The surface we are looking at is a patch of beta strands and loops on the thiamine biosynthesis protein ThiS from Deinococcus. It mixes small hydrophobic residues with acidic ones, and takes in a tyrosine, a proline and a glycine-rich tail.

Here is the target: MTRPATLTVNGEARPLTPGLTLHALLRDLNVDPARVAVGVNDDVYPGAHAPHRTLEAGDVIEIVRVIGGG

Our binder is a nanobody, which starts as: QVQLVESGGGMVQPGGSLRLSCAASGFISSHALLSWVRRAPGKGPEWVSDILGKGGYIYYADSVKGRFTISRDNAKNTLYLQMNSLKPEDTALYYCVKFEILFGRIVSSWGQGTQVTVSS

Co-folded model of the target and the binder:
Amino acid sequence: MTRPATLTVNGEARPLTPGLTLHALLRDLNVDPARVAVGVNDDVYPGAHAPHRTLEAGDVIEIVRVIGGG
Amino acid sequence: QVQLVESGGGMVQPGGSLRLSCAASGFISSHALLSWVRRAPGKGPEWVSDILGKGGYIYYADSVKGRFTISRDNAKNTLYLQMNSLKPEDTALYYCVKFEILFGRIVSSWGQGTQVTVSS
């Protein structure tokens, strides 16, 4: 039995469910995509319009709520 | 640290146009997300438009789609928002925001905002 693959979300390692997409991850975390910016490795996207993609082992995901006012 | 300075706000009649600019004090990575975020009186922030420096990625909120155009001049490190067919509900303080990954974390940099007032 091999060790499950993982990804990192906001600094916390999590098991990677095979086939998990970025949008499904946001849904699983109960995140409103319209109110966040999402980092996938080196790239940042708005949560509402992040590209559709399947997540891979070792992906580093950052999710930040837009609060405003610097 | 890159500083962001917005300009181009003002008072305009409904149906009018304004062009907002956001000048950066230094280099902006092609991996950074540049955004316009606005705050109307008594309301929380609203994400208006985004542009990624790489891959031609652009987003508009439904409320502004077809009326606003975001663009970026890489040679000048300047972000623009062309606002046409302005409505009273577009009245807000408009912020230029940069989101980027530094040391494995998203870091946001915000300008101080430029006021847009649409009133007859």
């Amino acid at each position: 039995m091999t060790r499950p693959a993982t990804l990192t979300v906001n600094g916390e390692a999590r098991p990677l469910t095979p086939g998990l997409t970025l949008h499904a991850l946001l849904r699983d975390l109960n995140v409103d995509p319209a109110r966040v910016a999402v980092g996938v490795n080196d790239d940042v996207y708005p949560g509402a319009h992040a590209p559709h993609r399947t997540l891979e082992a070792g992906d580093v995901i950052e999710i930040v709520r837009v609060i405003g006012g610097g | 640290q890159v500083q962001l300075v917005e300009s181009g706000g003002g008072m305009v009649q409904p149906g009018g146009s304004l062009r907002l600019s956001c000048a950066a004090s230094g280099f902006i990575s092609s991996h950074a997300l540049l955004s316009w975020v606005r705050r109307a009186p008594g309301k929380g922030p609203e994400w208006v438009s985004d542009i990624l420096g790489k891959g031609g990625y652009i987003y508009y909120a439904d409320s502004v789609k077809g009326r606003f155009t975001i663009s970026r001049d890489n040679a000048k490190n300047t972000l623009y928002l062309q606002m046409n067919s302005l409505k009273p509900e577009d009245t807000a303080l408009y912020y230029c925001v940069k989101f980027e990954i530094l040391f494995g974390r998203i870091v946001s940099s915000w300008g101080q905002g430029t006021q847009v007032t649409v009133s007859s």

Every structure and outcome here comes from a model's prediction, and none from an experiment. Residues are numbered sequentially along each chain, without an antibody scheme, and every change is made in the binder.

## Candidate 1

We begin with L52K/Y57R/F99Y/I101F. In CDR2, L52 grazes target V44 and Y45, while Y57 meets Y45, H49 and P51. In CDR3, F99 covers target A37, V44 and V66, and I101 touches D42 and V44.

For this variant, predicted affinity stays about level, so the start remains the running best. K52 gains a salt bridge to target D43 and F101 spreads across G39 to D42, but R57 loses contact and Y99 keeps only V44. Gains and losses may cancel.

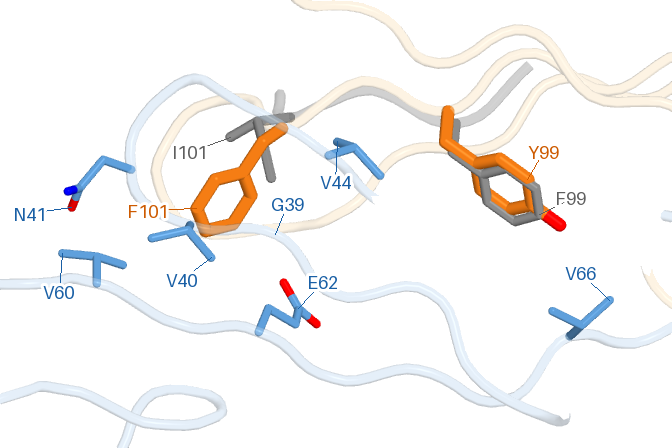
I101F and F99Y near target G39, V44 and E62, with old side chains gray, new ones orange and target residues blue. Dashes in these pictures mark polar contacts in a single prediction; the description keeps to bonds found in a majority of the models.

## Candidate 2

Next comes H31A/D50M/Y59H/R105K. Binder H31 hydrogen-bonds to target D43, D50 and Y59 rest on target P46 and H49 respectively, and R105 forms a salt bridge with target E62.

With these changes in place, modelled binding holds roughly steady, and we keep the start. A31 and K105 make only glancing contact, while H59 hydrogen-bonds to target H49. The lost polar contacts may be dispensable, or compensated.

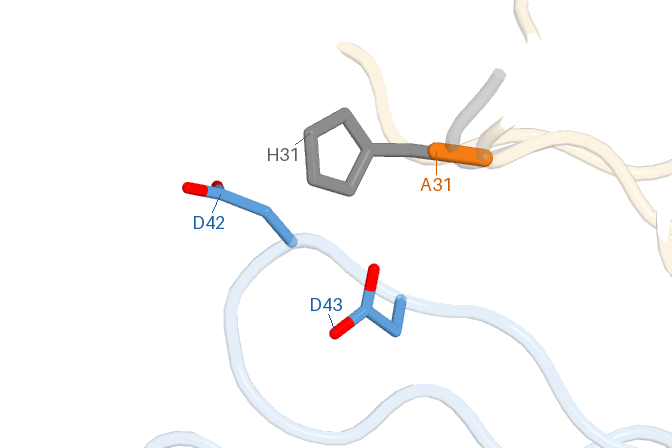
H31A beside target D42 and D43.

## Candidate 3

Now take D50T/Y57H/I58S/I106R. Binder D50 and Y57 sit around target Y45 and P46, I58 has no stable contact, and I106, in CDR3, lies across target V38, G39, E62 and V64.

Swap these in and we get a weaker predicted binder, with no reliable placement on the target. Arginine may suit the largely nonpolar site of I106 poorly, but its effect is not isolated.

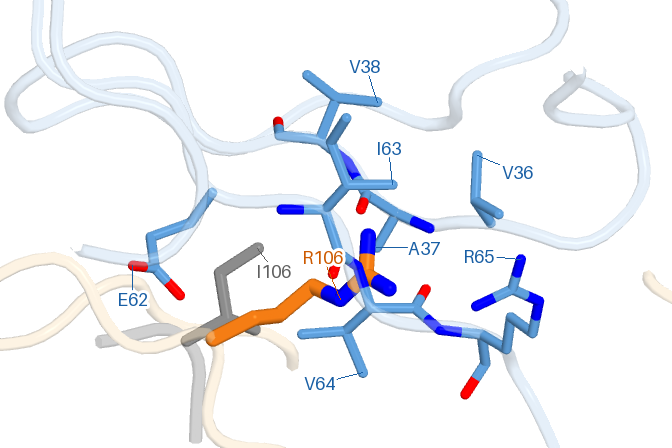
I106R laid onto the earlier design's pose, near target V38, E62 and V64.

## Candidate 4

Y57N replaces the CDR2 tyrosine that leans on target Y45 and P51 and hydrogen-bonds to the backbone of H49.

With Y57N, the binder is predicted to rank far above the start, and it becomes the running best. N57 has no lasting target contact, while binder I106 gains a backbone hydrogen bond to target E62. Perhaps shedding the ring lets the binder settle better, though the local contacts do not explain the gain.

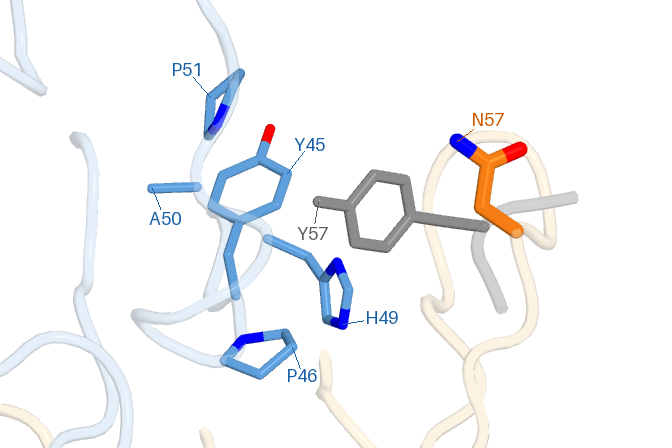
Y57N near target Y45, H49 and P51.

## Candidate 5

On that background we have D50W/Y59L/F99Y/R105N. Binder D50 touches target P46, Y59 spans P46 and H49, F99 covers A37 and V44, and R105 now just brushes E62.

If you make these changes, computed binding goes down sharply. L59 loses target P46, and the backbone bond from I106 to target E62 disappears. Either loss could matter, and we cannot single out one change.

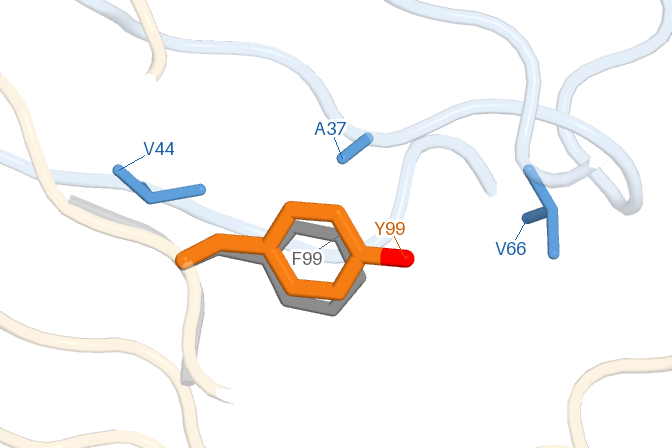
F99Y with target A37, V44 and V66.

## Candidate 6

I101V trims one carbon from a CDR3 side chain that touches target D42, V44 and E62.

For the I101V variant, predicted affinity falls relative to the running best. Valine reaches only D42, so the shorter side chain probably gives up useful packing in this setting.

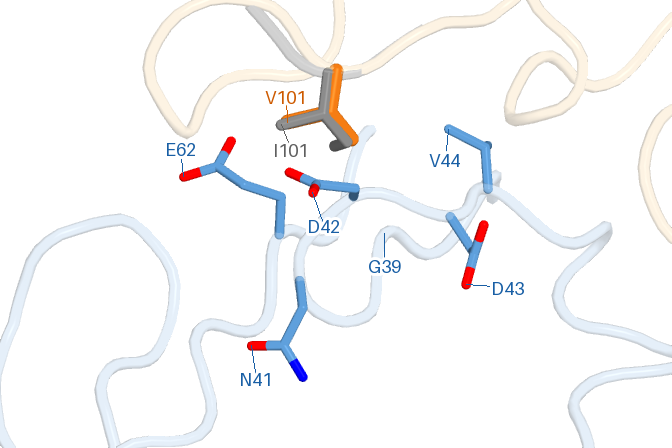
I101V among target D42, V44 and E62.

## Candidate 7

F99L exchanges the aromatic ring over target A37 and V44 for a smaller, branched side chain.

With F99L in place, expected binding falls steeply. Leucine keeps V44 but loses A37, and binder I106 loses its backbone bond to target E62. Here the ring may help hold CDR3 in position.

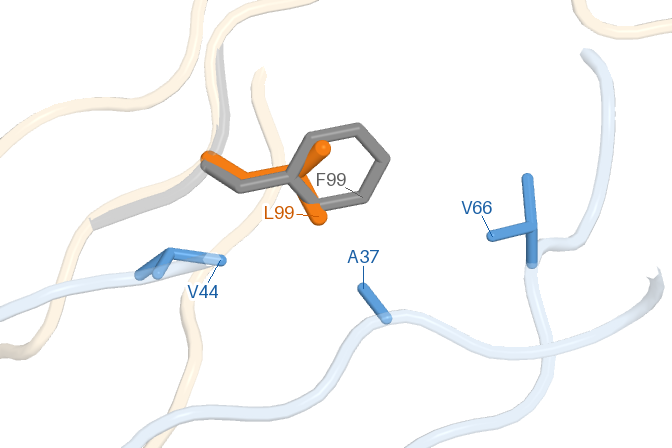
F99L facing target A37, V44 and V66.

## Candidate 8

Now Y59L comes alone, at the CDR2 tyrosine lying against target P46 and H49.

Swap in Y59L and the nanobody ends up a much weaker binder in the prediction. Leucine touches only P46. A flat aromatic side chain suits proline and histidine rings, and leucine plausibly cannot span both.

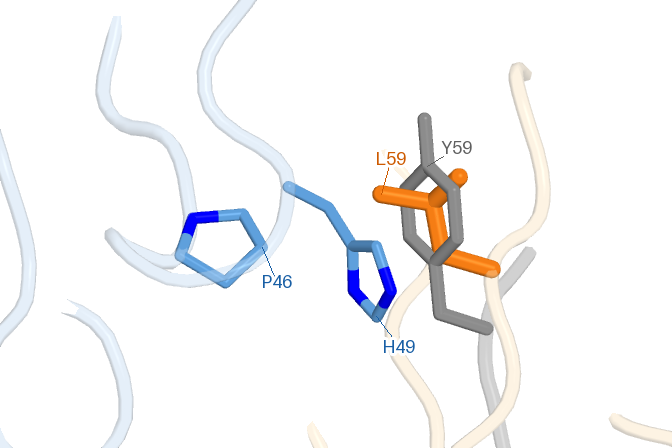
Y59L next to target P46 and H49.

## Candidate 9

I101F puts a ring where isoleucine meets target D42, V44 and E62.

With I101F, the binder is expected to rank far below the running best. The ring reaches target G39, V40, N41 and V60, and binder R105 regains its salt bridge to E62. Yet the V44 contact goes, as does the backbone bond of binder I106. The bulk may displace CDR3, so a wider footprint need not be a better fit.

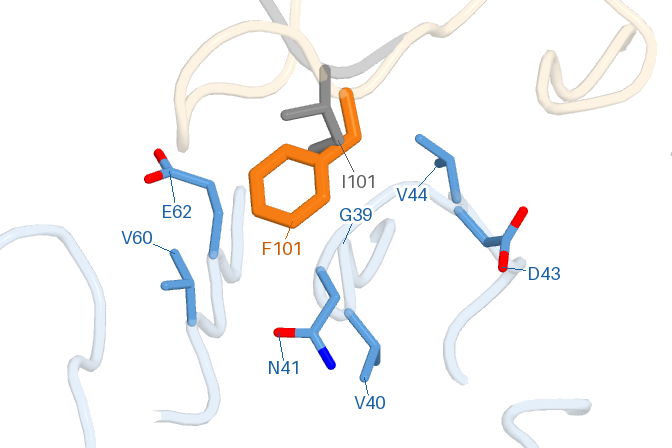
I101F among target G39, V40, N41, V60 and E62.

## Candidate 10

Consider H31N/Y59Q/F99Y/I106N. Binder H31 engages target D42 and D43, Y59 meets P46 and H49, and F99 covers A37 and V44. Binder I106 lies over target A37 to G39, E62 and V64.

If you make all four, predicted binding drops a long way, and no dependable complex emerges. Polar asparagine may be a poor substitute for I106, though the other changes could contribute.

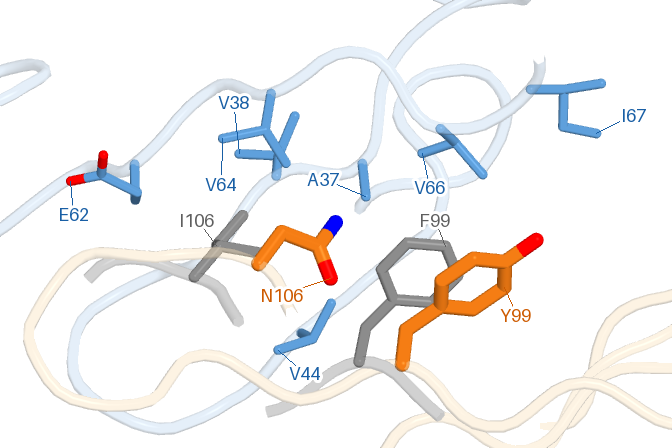
I106N and F99Y near target A37, V44, E62 and V64.

## Candidate 11

I106Y alters only that isoleucine, whose side chain sits on the target's strands while its backbone bonds to target E62.

For the I106Y variant, computed affinity falls sharply, and the binding arrangement becomes uncertain. We have no new contacts to read, but the site seems to prefer a compact aliphatic side chain.

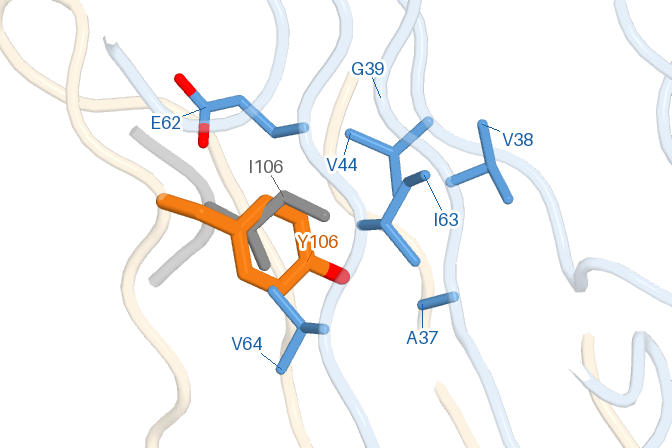
I106Y over target A37, V38, G39, E62 and V64.

## Candidate 12

Here we have H31Y/K54I/Y59L/I106H. Binder K54, in CDR2, has no regular target partner. H31 contacts target D42 and D43, Y59 contacts P46 and H49, and I106 covers the strands.

With these in place, modelled binding falls heavily, again without a trustworthy pose. Y59L is already costly alone, and histidine may share the difficulty of the other replacements for I106.

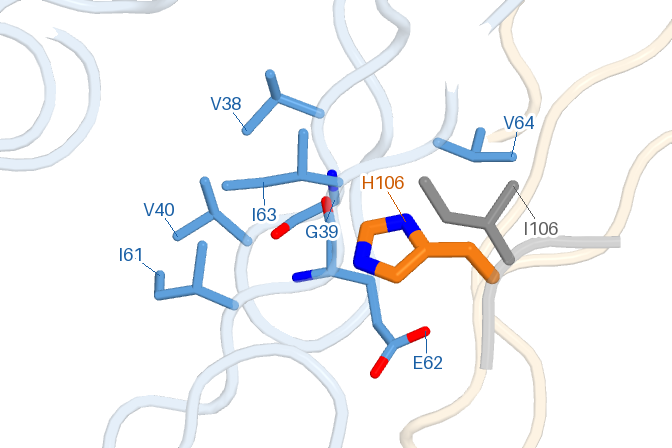
I106H laid onto the earlier design's pose, beside target V38, G39, E62 and V64.

## Candidate 13

K54T shortens and neutralizes that lysine, which makes no consistent contact with the target.

Swap in K54T and the result is a weaker predicted binder. Threonine finds no partner either, although binder R105 regains its salt bridge to target E62. The contacts do not explain this, but losing positive charge near an acidic surface might.

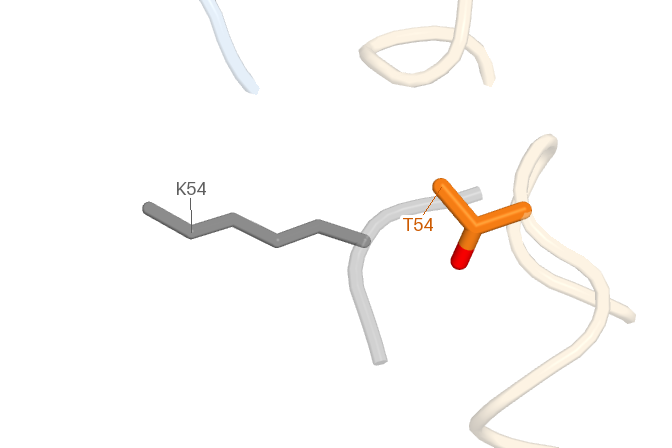
K54T, with the old binder laid onto the new pose and no target residue close enough to draw.

## Candidate 14

We turn to L52I/G55T/F99L/I101V. Binder L52 rests on target Y45 and G55 has no stable contact. F99 covers target A37 and V44, and I101 touches D42, V44 and E62.

With these changes, the binder is predicted to rank above the running best, and all four carry forward alongside Y57N. I52 reaches target Y45 and P46, T55 skims Y45, and binder K54 joins them on that ring. Framework W47 moves from target A37 and V66 to G69 in the tail.

Notice that L99 keeps only target V44 and V101 only D42, just as when each is unfavorable alone. The binder appears to sit differently, in a way that may accommodate smaller CDR3 side chains.

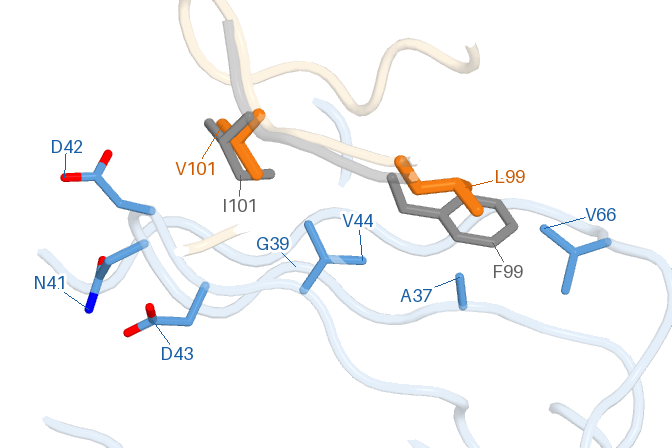
I101V and F99L near target A37, D42 and V44.

## Candidate 15

From there comes I52L/I58T/L99F/V101T. Binder I52 lies against target Y45 and P46, I58 has no regular partner, and L99 and V101 touch target V44 and D42 respectively.

If you make this set, expected binding goes far down. F99 adds target A37 and V66, and T101 hydrogen-bonds to the D42 backbone, but L52 loses target P46 and binder W47 leaves G69. The new seating may be partly undone.

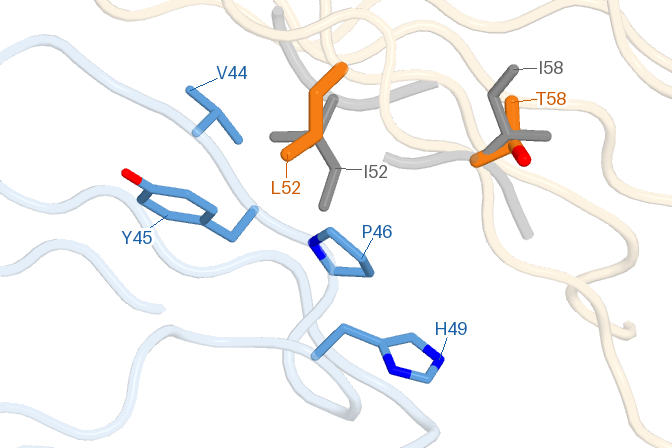
I52L and I58T with target V44, Y45, P46 and H49.

## Candidate 16

I52L by itself just moves a branch in the side chain facing target Y45 and P46.

For the I52L variant, predicted affinity falls far below the running best. Leucine still touches both residues, but binder K54 loses target Y45. Isoleucine branches closer to the backbone, which may shape CDR2 for this surface. That isolates I52 as an important part of candidate 14.

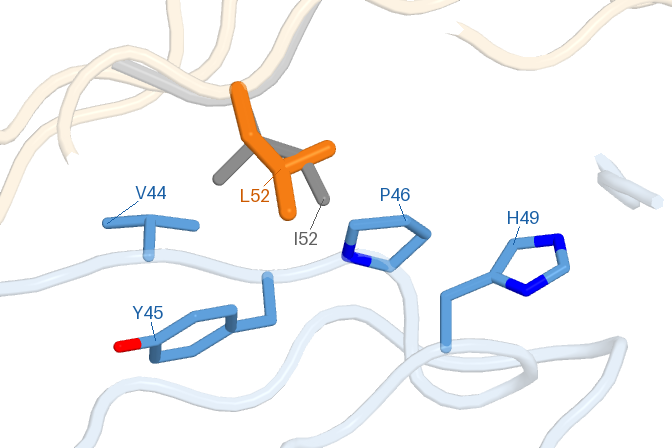
I52L against target Y45 and P46.

## Candidate 17

Now look at L33R/I52L/Y59N/V101P. Binder L33, in CDR1, sits on target V44 and P46. I52 meets target Y45 and P46, Y59 meets H49, and V101 meets D42.

With these in place, computed binding drops steeply, and the binder cannot be placed with confidence. I52L alone is costly, and a charge against nonpolar residues or a proline in CDR3 could add to the damage.

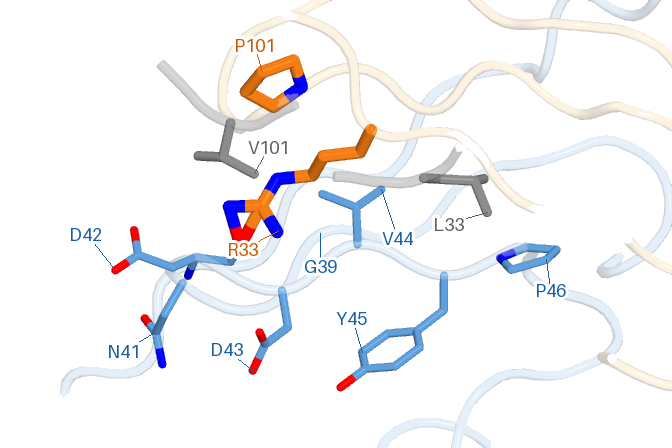
L33R and V101P near target D42, V44 and P46.

## Candidate 18

L33F enlarges that same leucine on target V44 and P46 while keeping it hydrophobic.

Swap in L33F and we get a far weaker predicted binder, with no reliable pose. There may simply be too little room for the ring.

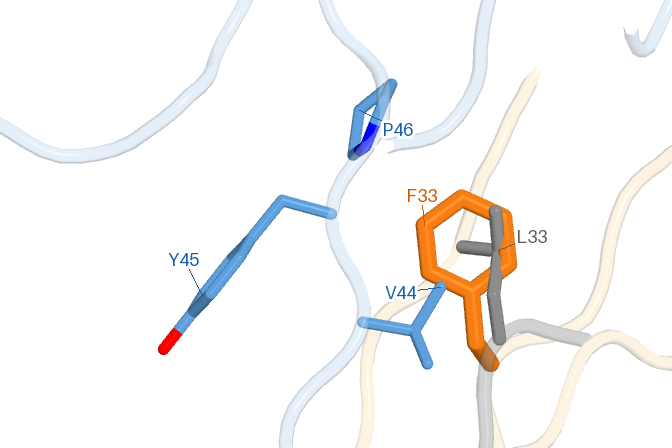
L33F beside target V44, Y45 and P46.

## What this target wants

The overall best is candidate 14, which carries L52I/G55T/Y57N/F99L/I101V. It is predicted to bind far better than the start, with a confidently modelled interface.

Its sequence is: QVQLVESGGGMVQPGGSLRLSCAASGFISSHALLSWVRRAPGKGPEWVSDIIGKTGNIYYADSVKGRFTISRDNAKNTLYLQMNSLKPEDTALYYCVKLEVLFGRIVSSWGQGTQVTVSS

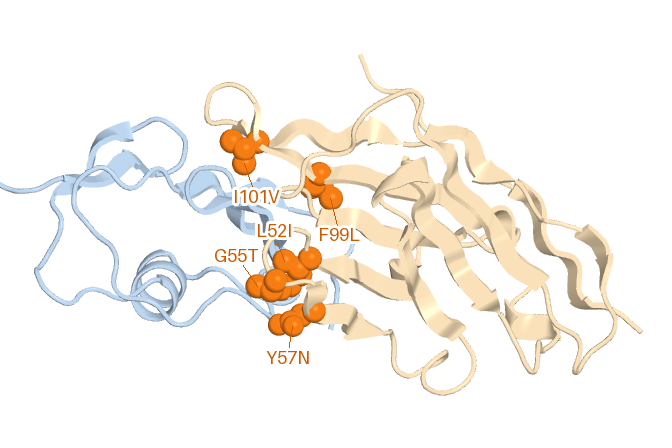
The whole final complex, with the target pale blue, the binder pale orange and side chains that differ from the start as orange spheres.

The predictions favor aliphatic side chains of just the fitting shape. Binder I106 covers target A37 to G39 and V64, with a backbone hydrogen bond to E62. Binder L33 sits on target V44 and P46, and I52 on Y45 and P46, where even leucine is a poor substitute.

Around that core, they favor keeping binder Y59 against target H49, and the small asparagine at binder position 57. Target D43 takes a hydrogen bond from binder H31 and a salt bridge from K54, while the binder's framework P45, W47 and W110 hold the target's tail. Binder positions 99 and 101 suit hydrophobic residues whose best size depends on context: leucine and valine come out ahead only together with I52 and T55, and T55 is never tested alone.

The predictions argue against charged, polar or aromatic replacements at binder position 106, bulkier residues at 33, leucine at 59, and phenylalanine introduced alone at 101. Above all, they favor a close fit across the target's strands over simply touching more of its surface.